Target, a DUF2963 domain-containing protein from Candidatus Phytoplasma solani: MVRPLKTINNQRRIKKMQKAKEYQTINYQSDGKTINFIEEFDPSTDKPVKTTFYQSDGTTVDYISEFDPSTRKIVKVTNFQQDGTTVDSISDFDPSTGKKVKTINYRSDGTIIDIFNF

Starting binder, a 121-residue nanobody: QVQLVESGGGLVQAGGSLRLSCAASGYTLSNYAMGWFRQAPGKEREGVAAMYWSDGSTLYADSVKGRFTISRDKGKNTVYLQMDSLKPEDTATYYCAAEDAVSVRRSRPHWGQGTQVTVSS

The predicted pose of the binder on its target:
Amino acid sequence: MVRPLKTINNQRRIKKMQKAKEYQTINYQSDGKTINFIEEFDPSTDKPVKTTFYQSDGTTVDYISEFDPSTRKIVKVTNFQQDGTTVDSISDFDPSTGKKVKTINYRSDGTIIDIFNF
Amino acid sequence: QVQLVESGGGLVQAGGSLRLSCAASGYTLSNYAMGWFRQAPGKEREGVAAMYWSDGSTLYADSVKGRFTISRDKGKNTVYLQMDSLKPEDTATYYCAAEDAVSVRRSRPHWGQGTQVTVSS
Repeated sequence: MVRPLKTINNQRRIKKMQKAKEYQTINYQSDGKTINFIEEFDPSTDKPVKTTFYQSDGTTVDYISEFDPSTRKIVKVTNFQQDGTTVDSISDFDPSTGKKVKTINYRSDGTIIDIFNF
Repeated sequence: QVQLVESGGGLVQAGGSLRLSCAASGYTLSNYAMGWFRQAPGKEREGVAAMYWSDGSTLYADSVKGRFTISRDKGKNTVYLQMDSLKPEDTATYYCAAEDAVSVRRSRPHWGQGTQVTVSS
């Protein structure tokens, strides 16, 4: 087992977490209390597979980056609207070049505004 | 703010050629991809050709490969679409578009106003 979740505020409850989904680290904002982002790791490689970024309140999701396990480059980013639950856009990236290859933009009702598809 | 201005559309007979231009202003394009999309009445907008500004690499729709060529003038922040061997099915409004191709933060494509290309038989 690599390291449990790293947070001063959560040390007593997290030190014993050993499940694969609980292989994550929490990065805090400068106040040491408000979450900035959470990284999730592949337990077999100890490499990031997903990072969830939060808005300044530390509870509302801003965007999620997903990584290709072999190249460790971003392959997908989901951006959320201000509510943190409604999808604003989804972008796909080519893992070999790191270049964006597709973006789907959504209205607040979940319908598609447009697709930028290279 | 990025502004895109297309020009060069018009009426041409089948087998003819046109060259579209798209000038970008207001931004440095180094992280952008610029490209051409087209939309015929009653159809969805489709990608035609794109160029990544950072390294000049290009992408083409299968329907235009060998007939259309995207190029750029870096000094003028301008992309061009050379359209050769035009067919009536190429008739559409052609839109220039630009999107940040590198940033993970939210971004929206910038679209030009469109320029009409009409290919008569």

The site lay across the target's strands, from D62, Y63 and N79 past D88, T103 and N105 to F116, and included the loop residues K99, K100 and F118. The binder's CDR3 covered most of it, with additional contacts from CDR1, CDR2 and the framework. Numbering is sequential along each chain and follows no antibody scheme. All structures and effects on binding were computed, and none was tested by experiment.

The first step was A98G, in the binder's CDR3, where the alanine only grazed target F116. The modelled interface was essentially unchanged, and the starting sequence remained the working design. Glycine grazed the same ring, so the methyl group probably contributed little.

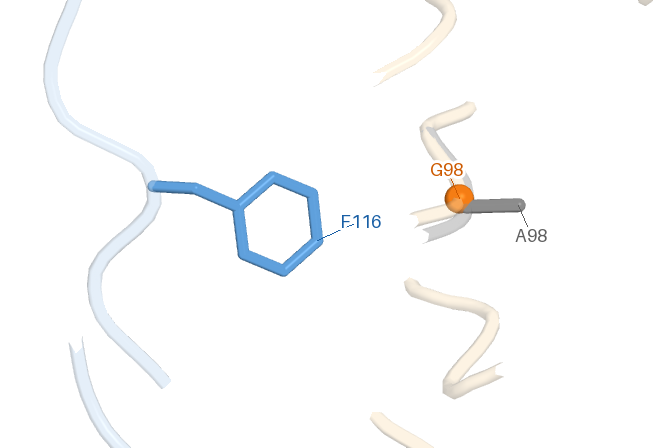
A98G beside target F116, with the old side chain in gray, the new one in orange and the target in blue. Only one of the repeated predictions is pictured each time, with dashes for its possible hydrogen bonds; some don't hold up in repeat predictions, and the text doesn't count them.

A101W replaced a CDR3 alanine whose backbone was hydrogen-bonded to the backbone of target K100. The variant underperformed in silico, and alanine stayed. No reliable bound arrangement emerged, possibly because a bulky indole could not fit where the two main chains came so close.

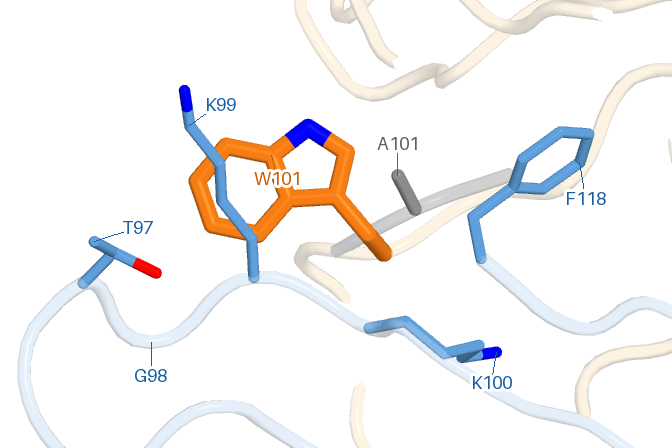
A101W with target T97, G98, K99, K100 and F118.

Next came A33Y+E99Y. In CDR1, A33 rested on target F118; in CDR3, E99 formed a salt bridge with target K100, hydrogen-bonded to T103 and lay against F116. The modelled interface improved, and both replacements entered the working design. Binder Y33 now hydrogen-bonded to the backbone of target K100, while Y99 kept only the F116 contact. In CDR2, Y52 lost its bond to that backbone and its contact with target F118, and S57 lost its bond to target K99. Aromatic rings may have suited the two exposed phenylalanines, but this step could not apportion the credit between the replacements.

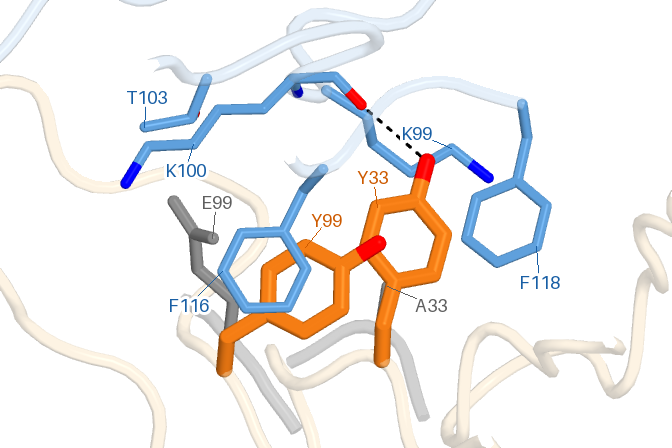
A33Y+E99Y with target K99, K100, T103, F116 and F118.

Y33E then exchanged the CDR1 tyrosine, which bonded to the backbone of target K100, for an acid. The modelled interaction became much weaker, so Y33 was retained. The variant could not be placed on the target with confidence. Although glutamate might seem a match for the nearby lysines, it may have been too short to stand in for tyrosine and costly to shield from water.

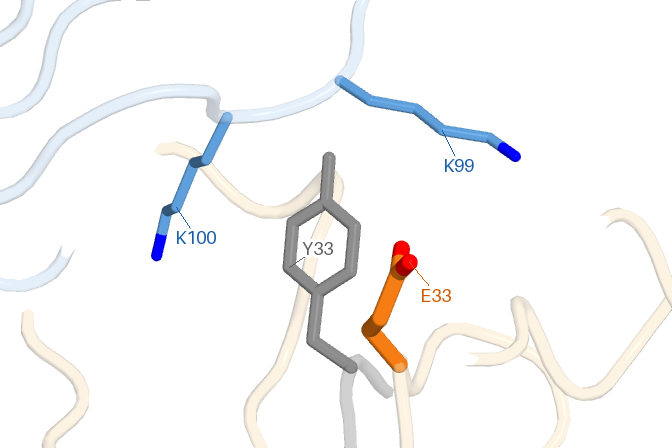
Y33E near target K99 and K100.

In CDR3, R105K altered an arginine that made a salt bridge with target D62 and leaned on Y63. The variant performed about as well in silico as the working design, which kept its arginine. Lysine still lay against target Y63 but made no salt bridge, suggesting that the bridge was dispensable when a long, positively charged side chain remained.

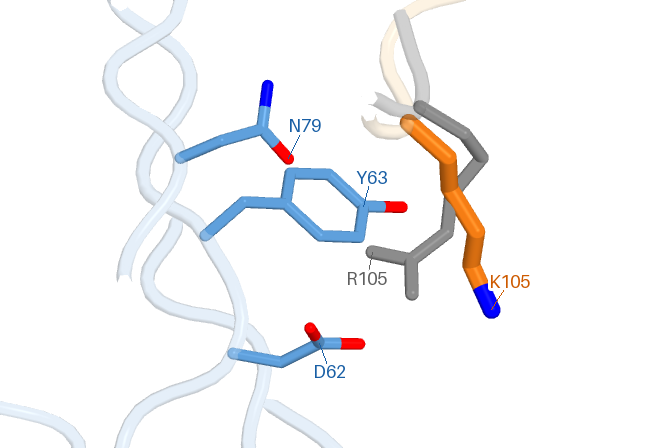
R105K with target D62, Y63 and N79.

D55W put a large aromatic in place of the CDR2 aspartate that paired with target K99. The modelled interface deteriorated, and the replacement was dropped. Tryptophan found no lasting partner, and binder Y33 traded its bond to the backbone of target K100 for contact with F116. Removing the negative charge beside a lysine was a likely cost, perhaps compounded by the change at Y33.

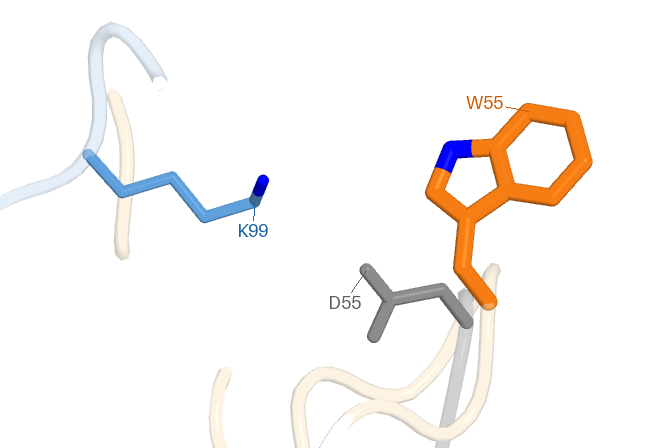
D55W beside target K99.

The following step, R105N, returned to the CDR3 arginine that engaged target D62 and Y63. This time the modelled interaction got weaker, and arginine again stayed. The binder's asparagine only brushed target Y63 and N79, although binder S57 regained its hydrogen bond to target K99. Since lysine had been tolerated, the position appeared to need enough length to cover the tyrosine ring, a positive charge, or both.

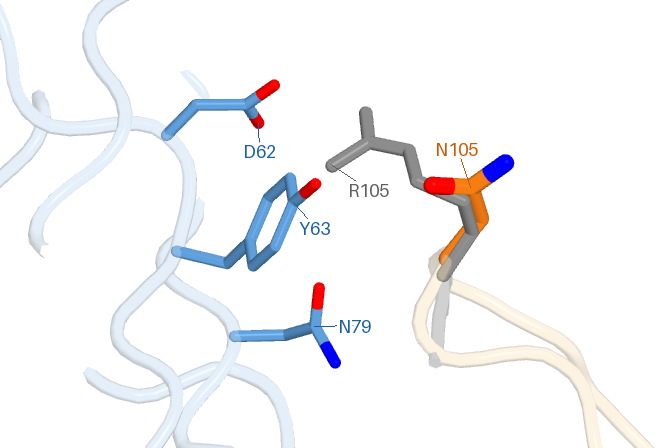
R105N with target D62, Y63 and N79.

R106N made the same exchange one residue along CDR3. This arginine formed salt bridges with target D62 and D88, hydrogen-bonded to the backbone of F80, and met N79 through both packing and a bond from its own backbone. The variant outperformed the working design in silico and took its place. Binder N106 gave up those contacts and bonded through its backbone to target K100. Its neighbours gained hydrogen bonds too: R105 to target N79, and S107 to target S89 and, through its backbone, target N105. The smaller residue probably let the loop settle differently on the strands, outweighing the lost salt bridges.

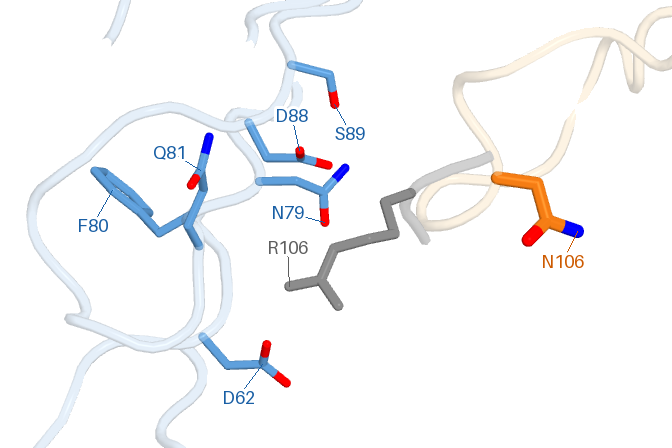
R106N with target D62, N79, F80, Q81, D88 and S89.

S103R lengthened a CDR3 residue that reached target K100 through a backbone hydrogen bond. The result was a weaker modelled interaction, and serine was kept. Arginine made the same bond, so the contacts did not explain the loss; an extra positive charge near the target's lysines was one possible cause.

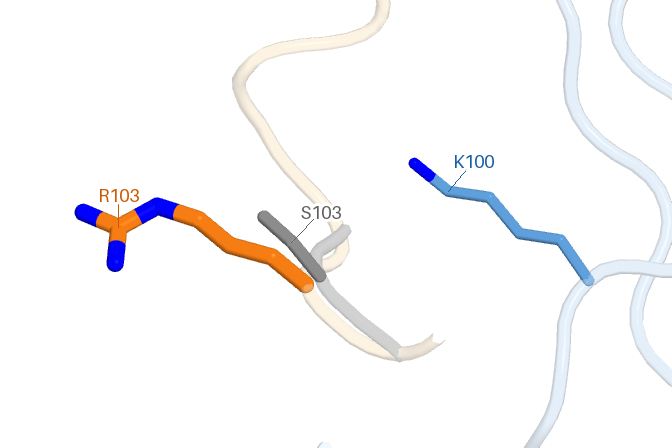
S103R beside target K100.

Y99E+A101S changed two CDR3 residues together. By now binder Y99 rested on target F118, while A101 touched target K99 and shared a main-chain bond with K100. The modelled interface deteriorated sharply, and neither replacement was carried forward. There was no dependable bound structure to inspect. Losing the ring or crowding the close backbone pairing could have been responsible, but the two were not separated, and the starting design had accommodated glutamate at this position.

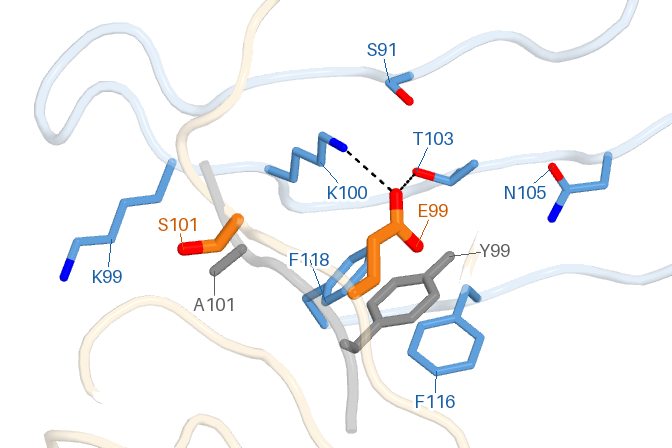
Y99E+A101S with target K99, K100, T103, F116 and F118.

R108N shortened the CDR3 arginine that formed a salt bridge with target D88 and both hydrogen-bonded to and lay against target N105. The modelled interaction held about level, and the working design kept R108. Asparagine scarcely reached target N105, but new framework contacts appeared: binder E44 against target I112, and a main-chain bond from binder R45 to target I115. Binder Y33 moved from target F118 to F116, Y99 left F118, and P109 left F116. A shift in the nanobody's seating may have offset the losses.

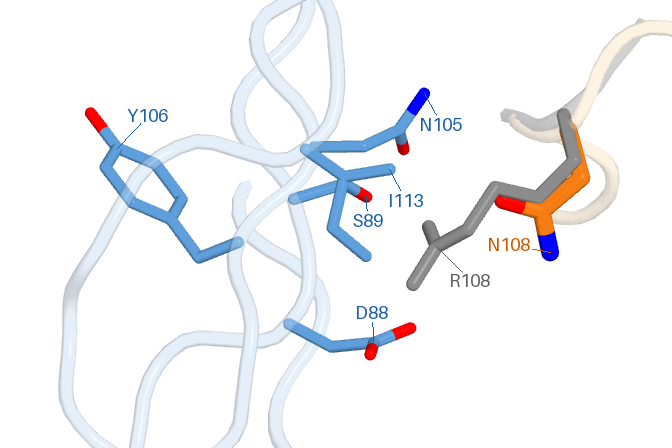
R108N with target D88, S89, N105, Y106 and I113.

With Y99K, a lysine replaced the CDR3 tyrosine lying on target F118. It underperformed in silico and was set aside. The new lysine hydrogen-bonded to target T103 and pressed against T103 and F116, while binder Y33 and A97 gained contacts with target K99 and F116, respectively. However, its charge sat close to that of target K100, and repulsion, together with the missing ring, probably outweighed the added contacts.

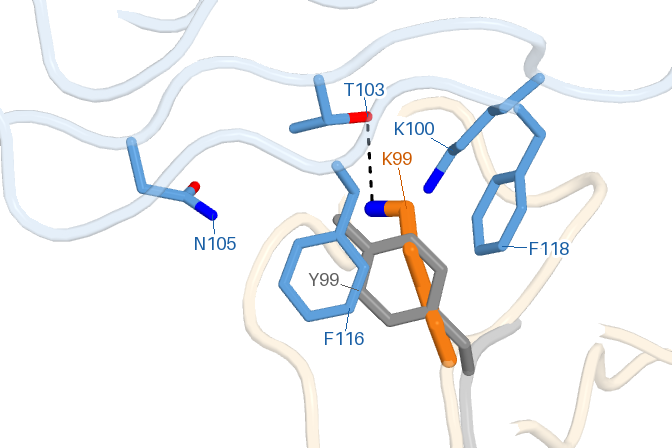
Y99K with target K100, T103, N105, F116 and F118.

Y99F removed only the hydroxyl from that same tyrosine on target F118. The modelled interaction got stronger, and F99 joined the working design. Phenylalanine nestled among target K100, T103, F116 and F118. The two target rings, the threonine methyl and the lysine's hydrocarbon stem could form a largely nonpolar niche, which a ring without a polar tip seemed to fit more fully.

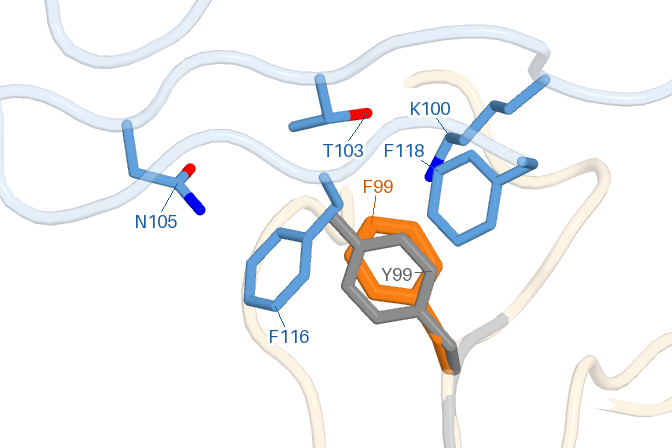
Y99F with target K100, T103, N105, F116 and F118.

S103R was then tried in the F99 background, where the CDR3 serine still bonded through its backbone to target K100. Once more it underperformed in silico, leaving serine in place. The bond survived and binder V102 gained contact with target K99, so the contacts again offered no explanation. The repeat was consistent with a penalty for charge or bulk here.

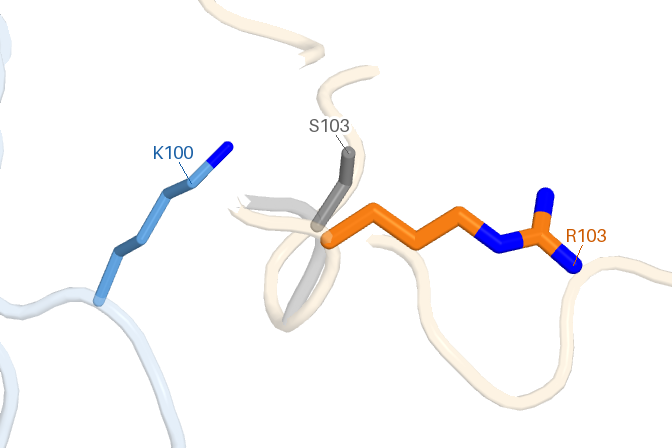
S103R next to target K100.

D55Q placed a neutral amide at the CDR2 aspartate, which at this stage only skimmed target K99. The modelled interface deteriorated, and D55 remained. Glutamine skimmed the lysine too, giving no clear structural reason. Because both glutamine and tryptophan had removed the charge, a longer-range attraction to the target's lysines may have mattered even without a steady salt bridge.

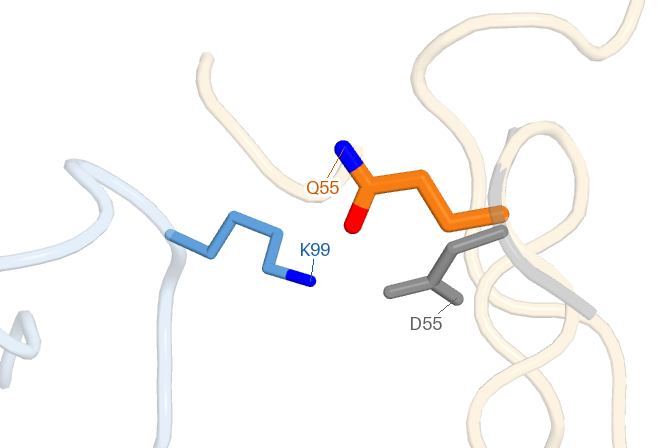
D55Q beside target K99.

Y33A+F99Y restored earlier residues in CDR1 and CDR3. Binder Y33 had bonded to the backbone of target K100 and touched F118, and F99 had sat among target K100, T103, F116 and F118. The pair underperformed by a wide margin in silico and was discarded. Alanine made no stable contact, and Y99 kept all its predecessor's partners except target T103. Binder F37 and A50 picked up target F118, and Y52 took over the bond to the K100 backbone. The loss exceeded the earlier gap between tyrosine and phenylalanine alone, which suggested that Y33 made a contribution of its own.

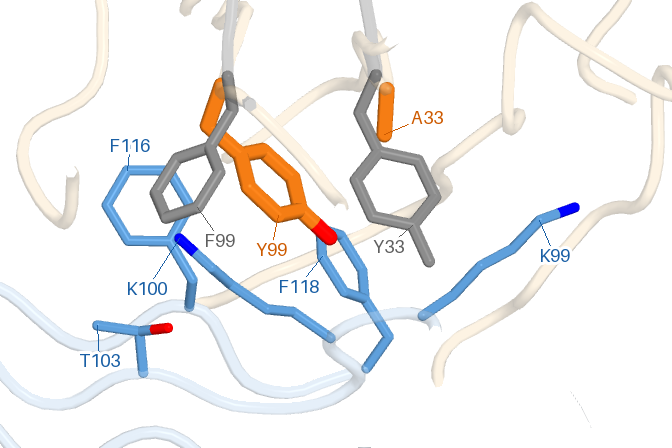
Y33A+F99Y with target K99, K100, T103, F116 and F118.

G35F+S103R combined the replacement of a CDR1 glycine, which had no regular target contact, with that of the CDR3 serine bonded to target K100. The modelled interaction was far weaker, and the working design stood. Binder F35 reached target F116 and F118, R103 kept the backbone bond, and V102 and S107 gained contacts with target K99 and S91, respectively. Yet hydrogen bonds disappeared from binder R105 to target N79, N106 to target K100, and S107 to target N105. S103R alone had cost less, so the added ring probably did further harm, perhaps by displacing CDR3.

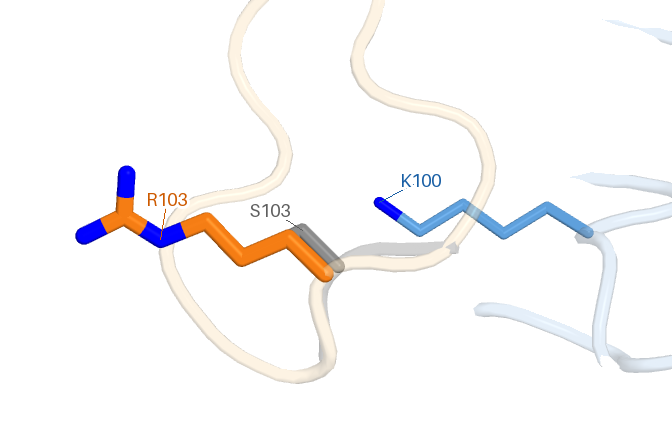
S103R with target K100.

R108Y put an aromatic in place of the CDR3 arginine that engaged target D88 and N105. The modelled interface deteriorated, so arginine was retained. Tyrosine lay against both target residues and hydrogen-bonded to D88, but lacked the salt bridge and the bond to target N105. Neutral asparagine had been tolerated, so lost charge was unlikely to be the whole reason; the rigid ring may have prevented a similar compensating shift.

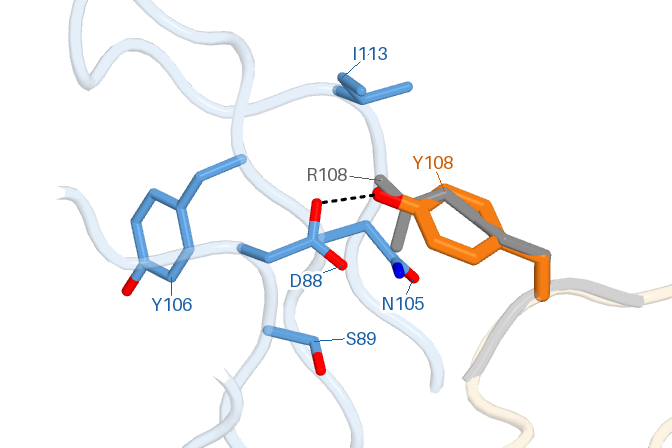
R108Y with target D88, S89, N105, Y106 and I113.

The best design overall carried A33Y+E99F+R106N. It far outperformed the starting nanobody in silico, although confidence in its predicted interface was only moderate.

Final binder: QVQLVESGGGLVQAGGSLRLSCAASGYTLSNYYMGWFRQAPGKEREGVAAMYWSDGSTLYADSVKGRFTISRDKGKNTVYLQMDSLKPEDTATYYCAAFDAVSVRNSRPHWGQGTQVTVSS

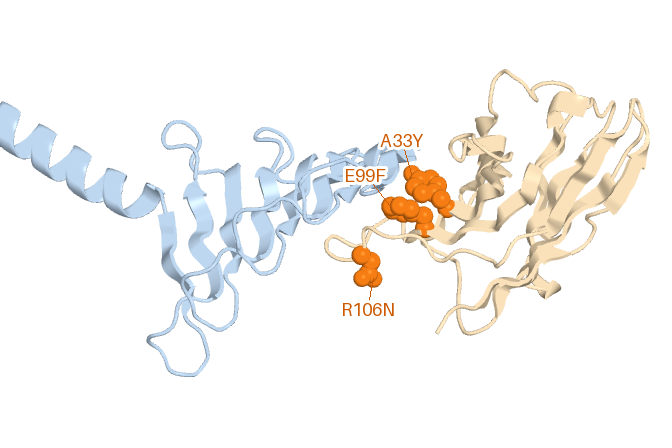
The whole final complex, with the target in pale blue, the binder in pale orange and the side chains changed by A33Y+E99F+R106N as orange spheres.

Against this target, the predictions favored aromatic cover for the patch formed by K100, T103, F116 and F118. Phenylalanine served best at binder position 99, alongside a tyrosine at 33 that could also bond to the target's backbone. Binder F37, L59, P109 and W111 completed the cover of the two target rings, though they were never varied. The CDR3 backbone held target K100 through binder positions 100, 101, 103 and 106, and modest side chains were preferred where tested: alanine at 101, serine at 103 and asparagine at 106. The models also favored an acid at binder position 55 near target K99, a long basic residue at 105 over target Y63, and arginine or asparagine at 108. They argued against lysine at binder position 99, arginine at 103 or 106, glutamate and probably alanine at 33, a short amide at 105, and bulky aromatics at 55, 101, 108 and probably 35.